# Design review: a minibinder against an Immunity protein 35 domain

The binder covers a surface that runs from a proline-rich loop, across a few strands, to a nonpolar loop beside an acidic helix. This surface belongs to an Immunity protein 35 domain-containing protein from Streptomycetaceae, and the sequence here may be just one domain of it.

Target: MITQEQALAKAQAWLNEGAPEGAGREVRFREFDLGWVVWAAPAPLEVDPVTGQVRPPADLGDSTGVVDRGTGELSTWPSIPIEAVIAEYQERQAGR

The binder is a 64-residue miniprotein that meets the target mainly with its first two helices.

Starting design: SNPYLEPADAMLEVLKWLLAQLEKGNTKYIPEIRKILARHYPAFKKHGLKDHIKVSEKIMKYIN

The two are predicted to dock like this:
């Protein structure tokens, strides 16, 4: 059984793993009965001030995470709606 | 009033941007596109994310 503070610390470490100093992104989260869904706040798309073209974000393949309340285990999930992540997580745990 | 996109919305913006690059003839991101689609596309299909599916399948026509 872990606290929200512990879960967010784990999510912060995971989402910013290998990030250069000062490049870390803020953690966003949604609590539900089995734990926390966690994700990085998206970096704003940079616009080249000379050309006006949008440059890509640094990580094009961001994932969503879930931290389990009982075990503290972090699992990775596709970038689908948060409610779908919660529902799939609840279904997986009920099938155990 | 939420200034931050949720993961699915951010992913759709990335997919649209990648498709636009392919439409311009830019093939630089094809390896990353393959990683993105392998990781996420099955879930788009499973959850009926129609816009994500449509853009992903257009991308697939360019890289197949």
């Amino acid at each position: 059984m872990i606290t929200q503070e512990q879960a967010l610390a784990k999510a912060q470490a995971w989402l910013n793993e290998g990030a250069p100093e000062g490049a870390g992104r803020e953690v966003r989260f949604r609590e539900f009965d089995l734990g926390w869904v966690v994700w990085a706040a998206p970096a704003p798309l940079e616009v080249d001030p000379v050309t006006g073209q949008v440059r890509p974000p640094a990580d094009l393949g961001d994932s969503t995470g879930v931290v389990d309340r009982g075990t503290g285990e972090l699992s990775t999930w596709p970038s689908i709606p948060i409610e779908a992540v919660i529902a799939e997580y609840q279904e997986r745990q009920a099938g155990r | 009033s939420n200034p931050y996109l949720e993961p699915a919305d951010a992913m759709l913006e990335v997919l649209k941007w990648l498709l636009a690059q392919l439409e311009k003839g830019n093939t630089k991101y094809i390896p990353e596109i393959r990683k993105i689609l392998a990781r996420h596309y099955p879930a788009f299909k499973k959850h009926g994310l129609k816009d994500h599916i449509k853009v992903s399948e257009k991308i697939m026509k360019y890289i197949n």

All structures and outcomes here are computed, with each predicted complex judged at its interface, and none is measured. Each round is compared with the reference, the best design up to that point.

## Round 1: L5→N + A20→G

Both substitutions lie in binder helix 1, where L5 only grazes target W39 and P42, and A20 has no steady contact. The variant ranks higher and becomes the reference.

N5 hydrogen-bonds to target R28, and binder Y4 gains hydrogen bonds to target E26 and W39. G20 stays off the interface, so these bonds are the likelier cause, though neither substitution is tested alone.

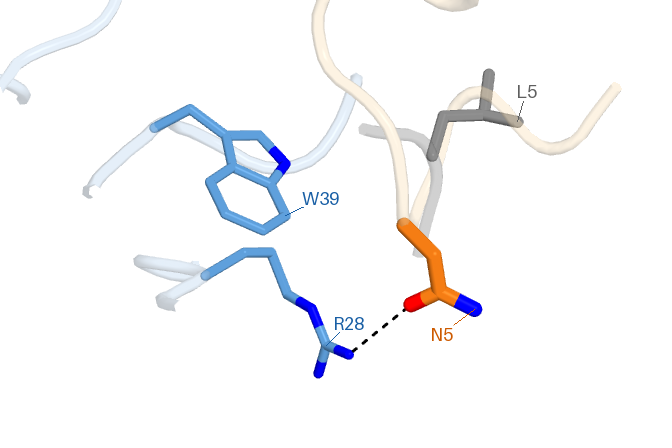
L5→N near target R28 and W39, with the old binder laid onto the new pose, the old side chain gray, the new one orange and target residues blue. Each close-up shows one of several predicted models, with close polar atoms joined by dashes; the text counts only contacts that most of the models share.

## Round 2: A8→Y + W17→Y

In helix 1, A8 rests against target I80 and P81, while W17 covers target L45, V54 and P56. This pair ranks lower and is dropped.

Y8 keeps the same partners. Y17 adds target R55 and a hydrogen bond to the V54 backbone but loses L45, and binder Y4 loses its new hydrogen bonds. The bulk at position 8 may displace the start of the helix.

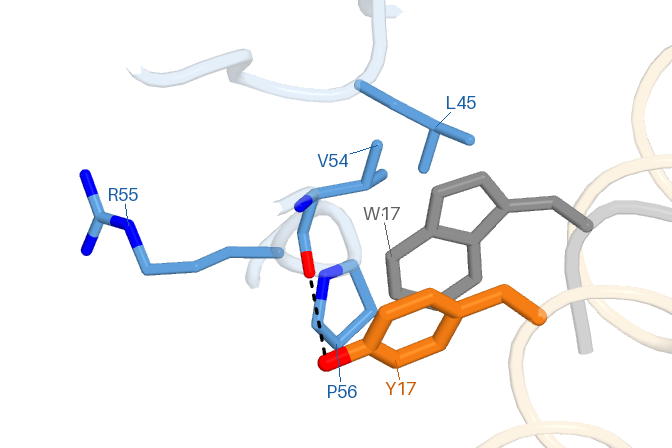
W17→Y beside target L45, V54, R55 and P56.

## Round 3: E6→R + E32→N

Binder E6 touches target P81 and I82 and hydrogen-bonds to the I82 backbone; E32, in helix 2, lies against target L60. By the model, the result is less likely to bind, and the reference stands.

N32 still meets L60, but R6 moves to target P42. Arginine's side chain cannot accept a hydrogen bond as glutamate's does, which may explain the decline.

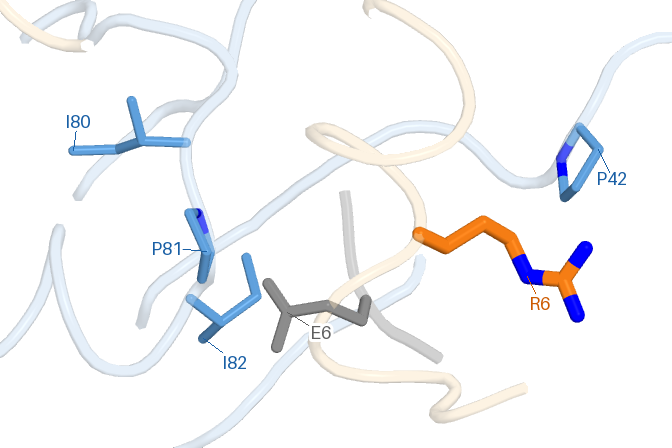
E6→R with target P42, I80, P81 and I82.

## Round 4: F44→L + L49→S

F44, in binder helix 2, brushes target S79, and L49, in the following loop, covers target I80 and P81. The design ranks far lower, and neither substitution is kept.

L44 reaches I80, but S49 has no lasting contact. A small polar side chain probably leaves this nonpolar patch poorly covered, although losing the phenylalanine may also matter.

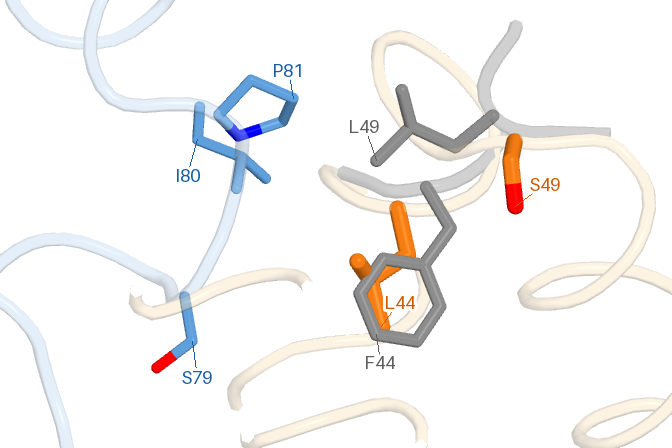
F44→L + L49→S around target S79, I80 and P81.

## Round 5: P7→V + H47→R

Binder P7 sits against target W39 and I82, while H47, in helix 2, touches target I80 and hydrogen-bonds to E88. The model finds this variant far less likely to bind, so it is discarded.

The binder cannot be placed reliably, leaving no contacts to explain the result. Either the compact proline ring or the histidine's fit could be important.

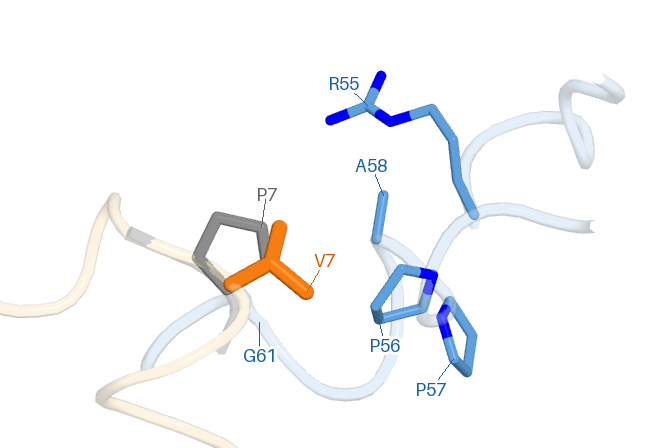
P7→V, with the old binder laid onto the new pose and target R55, P56, P57, A58 and G61 drawn.

## Round 6: N5→E + E6→V

Binder N5 hydrogen-bonds to target R28, and its neighbour E6 to the backbone of target I82. Replacing both gives a design that ranks far lower, and the reference holds.

E5 only skims target W39 and P42, and V6 has no stable partner. Losing both hydrogen bonds is a plausible cause; a carboxylate one position earlier apparently cannot stand in for E6.

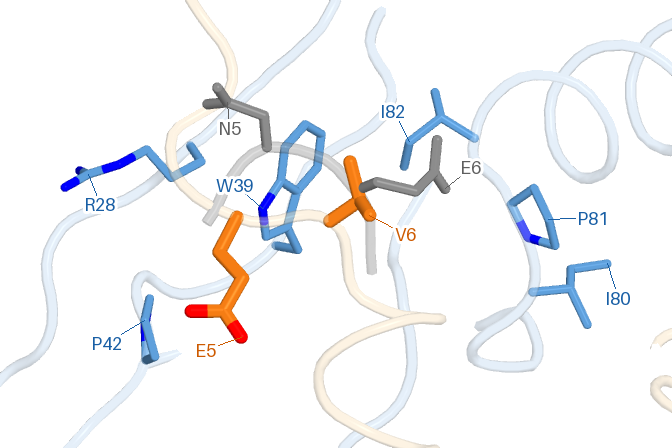
N5→E + E6→V among target R28, W39, P42, I80, P81 and I82.

## Round 7: E6→N + R39→H

Both binder residues hydrogen-bond to the target backbone, E6 at I82 and R39, from helix 2, at G61. The variant ranks far below the reference and is set aside.

H39 finds a hydrogen bond to target S63, while N6 makes only glancing contact with target W39 and I82. Asparagine may lack the reach or charge of glutamate, though its share of the loss is not isolated.

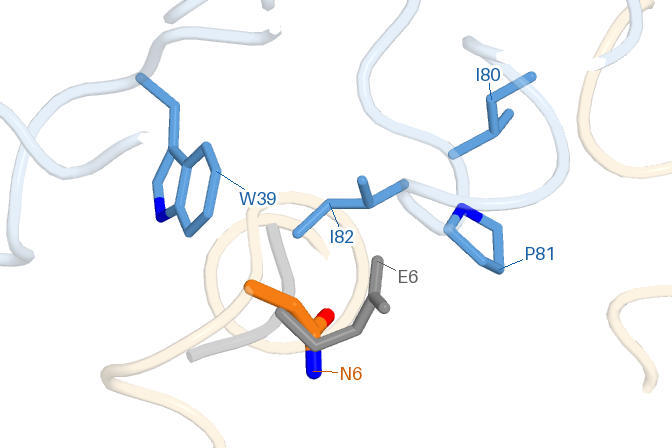
E6→N near target W39, I80, P81 and I82.

## Round 8: V14→L + L18→F

V14 and L18, a turn apart on helix 1, both contact target L60. The larger pair ranks lower and is not carried forward.

Both new side chains reach target P56, but F18 leaves L60, and binder Y4 loses its contacts with target E26, R28 and W39. Extra bulk against the loop may shift the whole helix.

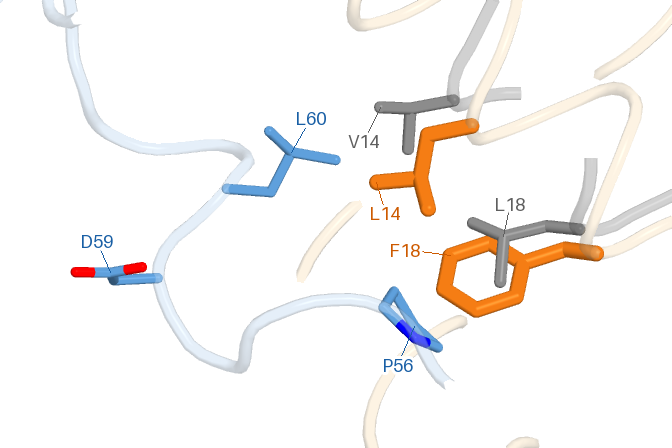
V14→L + L18→F beside target P56, D59 and L60.

## Round 9: W17→F + R39→M

Binder W17 lies over target L45, V54 and P56, and binder R39 hydrogen-bonds to the backbone of target G61. This design is more likely to bind, by the model, and takes over as the reference.

F17 settles against target P56 and P57, and M39 against target S63, T76 and W77. Binder Y4 also shifts, meeting target R30 and W39 and forming a backbone-to-backbone hydrogen bond with I82. Aromatic rings suit prolines, and flexible methionine suits a largely uncharged strand surface, so either substitution could contribute.

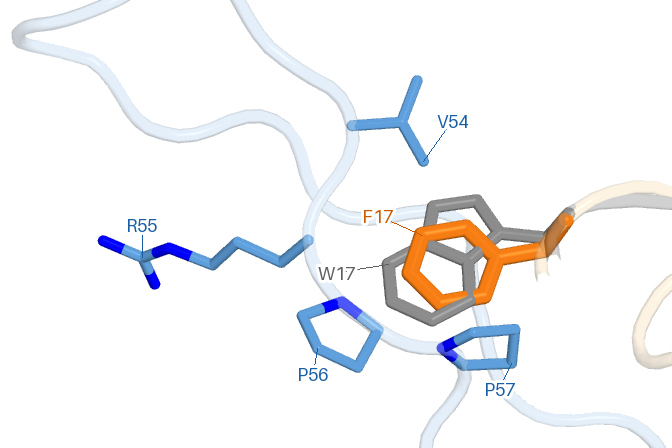
W17→F with target V54, R55, P56 and P57, the old binder superimposed on the new pose.

## Round 10: E6→R + F44→M

In the new reference, binder E6 forms a salt bridge with target R28, hydrogen-bonds to W39 and touches P42, while binder F44 contacts target I80. The variant ranks far lower and is dropped.

No dependable binding pose emerges. Arginine would put a positive charge beside target R28, a likely liability, though the methionine's effect cannot be separated.

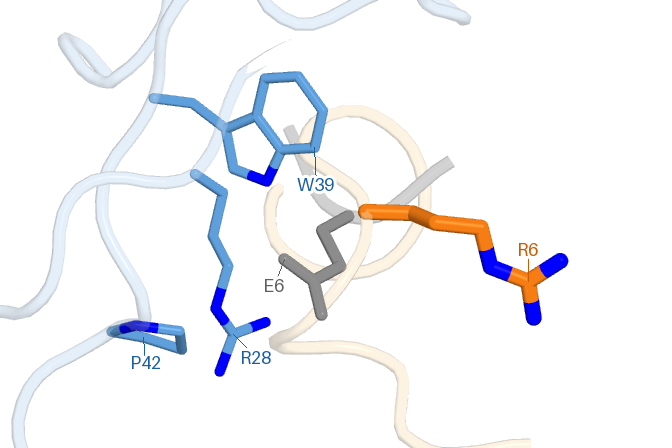
E6→R with target R28, W39 and P42.

## Round 11: N5→L + H47→Q

Binder N5 now only brushes target P81; binder H47 contacts target I80, A84 and E88, hydrogen-bonding to the last. The reference stays, as this pair ranks lower.

L5 meets target P42, and Q47 keeps I80 and A84 but loses E88. Binder Y4 loses its recent contacts, and binder E6 gains a salt bridge with target R30 while approaching the like-charged E83. Disturbance at either helix could be responsible.

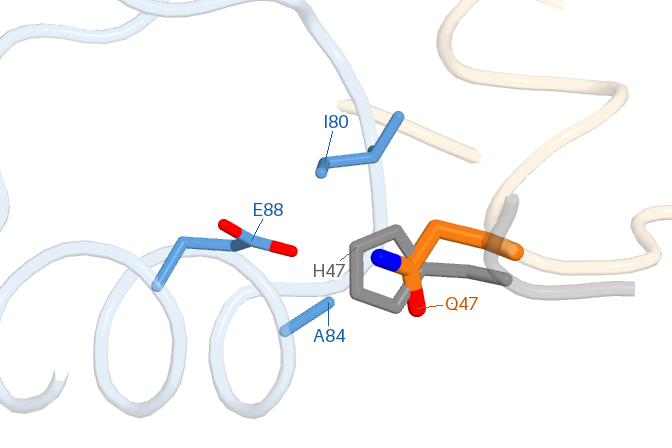
H47→Q beside target I80, A84 and E88.

## Round 12: H40→S + A43→V

In helix 2, H40 touches target S63, P78 and S79 and hydrogen-bonds to the S79 backbone, while A43 faces target P78 and I80. The model rates the variant less likely to bind, and it is not kept.

V43 retains alanine's partners, but S40 scarcely reaches P78. Serine is probably too short to supply histidine's packing and hydrogen bond.

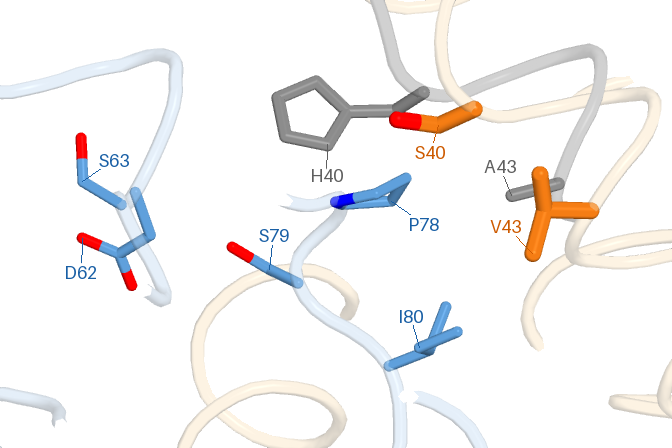
H40→S + A43→V near target D62, S63, P78, S79 and I80.

## Round 13: F44→R + L49→R

Binder F44 and L49 both cover target I80, with L49 also touching P81. The double arginine variant ranks far lower, leaving the reference unchanged.

Its placement on the target is too uncertain to interpret. Burying charges against isoleucine and proline is probably costly, and the binder's own fold may suffer too.

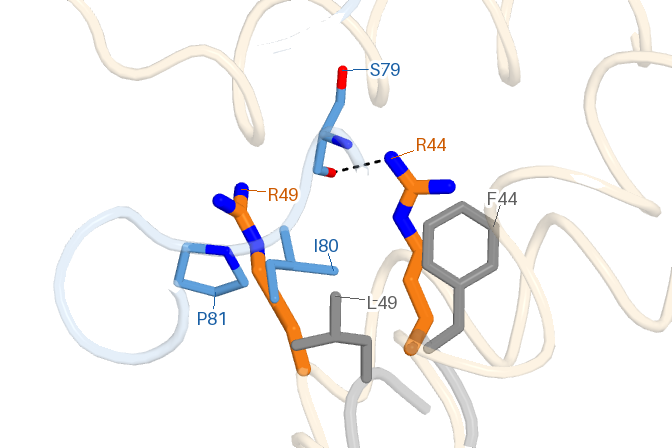
F44→R + L49→R with target S79, I80 and P81.

## Round 14: Y4→V + K46→R

Binder Y4 lies against target R30, W39 and I82, and K46, in helix 2, forms salt bridges with target E88 and E91. This design ranks lower and is set aside.

V4 touches target P42 instead, and R46 pairs only with E88. Binder E6 leaves target R28 and W39 for I82. The tyrosine ring may help position the start of helix 1, and losing E91 may add to the cost.

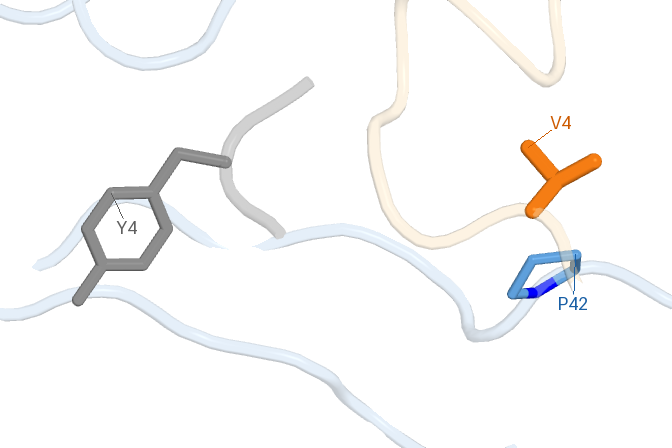
Y4→V near target P42, with the old binder overlaid on the new pose.

## Round 15: V14→T + M39→F

Binder V14 contacts target P57, D59 and L60, and binder M39 contacts target S63, T76 and W77. The variant ranks about level with the reference, which is retained.

T14 keeps only L60, while F39 trades S63 for target P78. Both positions may be tolerant, or a gain at one may offset a loss at the other.

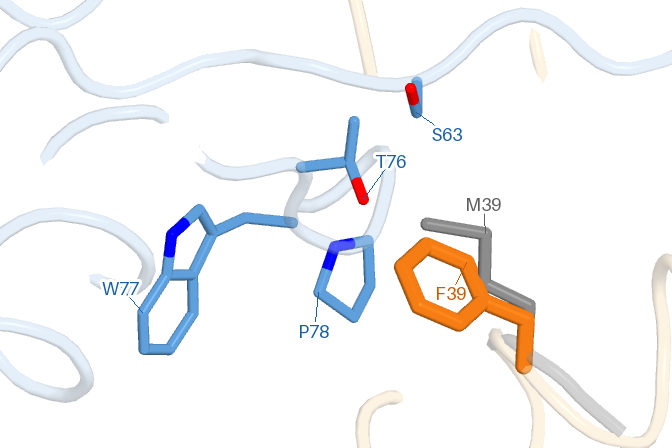
M39→F beside target S63, T76, W77 and P78.

## Round 16: A10→S + E13→V

Midway along helix 1, A10 grazes target D59 and E13 has no consistent partner. The pair ranks higher, and both substitutions enter the reference.

S10 sits against D59 and V13 reaches target L45, although binder Y29 loses target P56. The gain plausibly comes from turning an unused charge into a hydrophobic contact, from serine's closer fit, or from both.

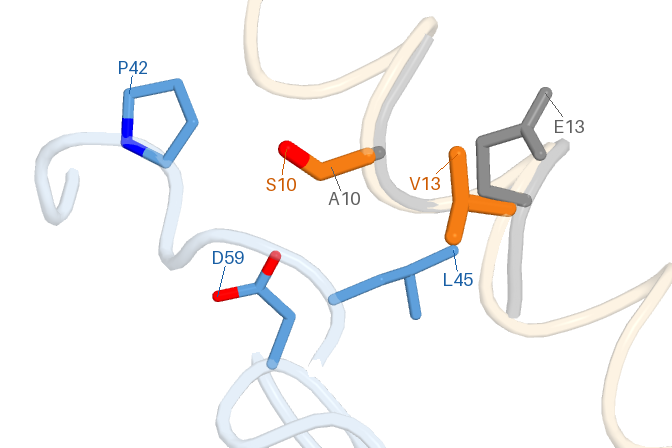
A10→S + E13→V with target P42, L45 and D59.

## Round 17: Y4→R + K46→Q

Binder Y4 still contacts target R30, W39 and I82, and binder K46 still pairs with target E88 and E91. By the model, this variant is far less likely to bind, and it is discarded.

R4 has no steady contact, and Q46 only skims E88. Target R30 may repel the arginine, while neutral glutamine cannot replace the salt bridges.

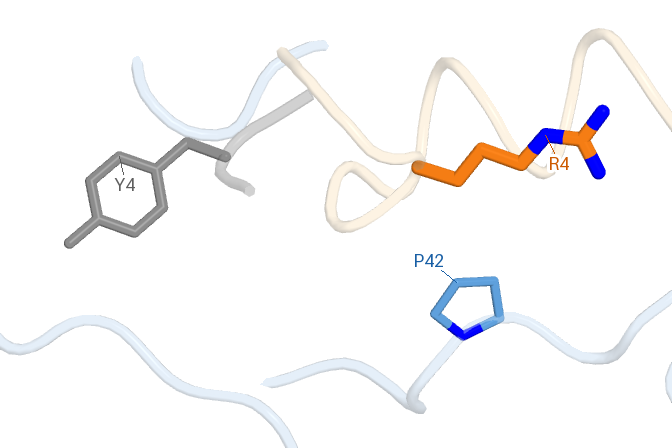
Y4→R with target P42, the old binder laid onto the new pose.

## Round 18: F17→L + H47→R

Binder F17 spans target V54, R55, P56, P57 and L60, while binder H47 touches target A84 and hydrogen-bonds to E88. The result ranks far lower and is not adopted.

L17 keeps only V54 and P56, and binder Y4 loses its hold on target R30 and W39. R47 gains a salt bridge with E88, which apparently does not compensate. Reduced loop coverage is one likely cause, but R47 also appears in round 5 and may itself be unfavourable.

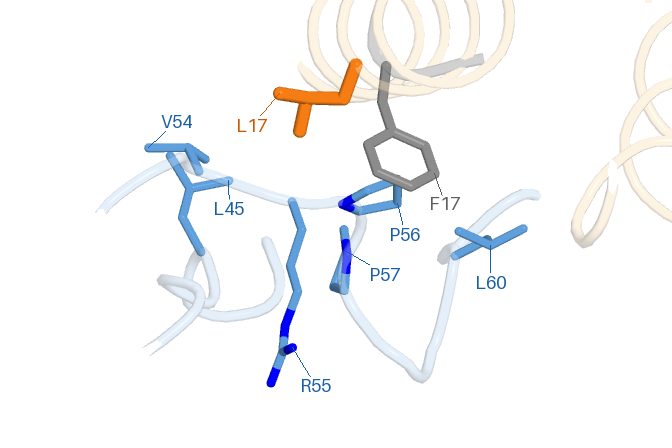
F17→L among target L45, V54, R55, P56, P57 and L60.

## The resulting design

The best design is that of round 16, carrying L5→N + A10→S + E13→V + W17→F + A20→G + R39→M. It ranks far higher than the start, and its interface is predicted with confidence.

Final design: SNPYNEPADSMLVVLKFLLGQLEKGNTKYIPEIRKILAMHYPAFKKHGLKDHIKVSEKIMKYIN

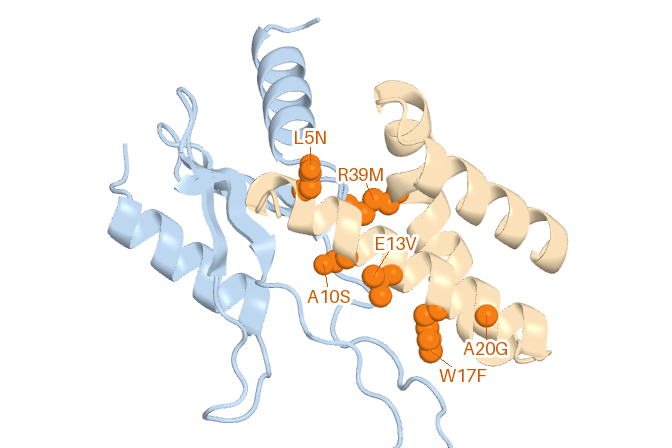
The whole final complex, with the target pale blue, the binder pale orange and side chains that differ from the start as orange spheres.

## What this target wants from a binder

Because substitutions come in pairs, preferences at single positions are inferences. At the start of binder helix 1, the predictions favor an aromatic Y4 against target R30, W39 and I82, an acidic E6 near target R28, and compact residues at 7 and 8. Further along, they favor a small S10 beside target D59, valines at 13 and 14 for target L45 and L60, and F17 over the proline-rich loop.

On binder helix 2, they favor a nonpolar residue at 39, H40 bonded to the backbone of target S79, and K46 and H47 facing the acidic helix that carries target E88 and E91. Hydrophobic binder residues at 44 and 49 cover target I80 and P81.

The predictions disfavor every tested design that replaces binder Y4, E6, K46 or H47. They also argue against polar or charged residues at 49, shorter side chains than histidine at 40 or phenylalanine at 17, and added bulk at 8 or at 14 and 18 together.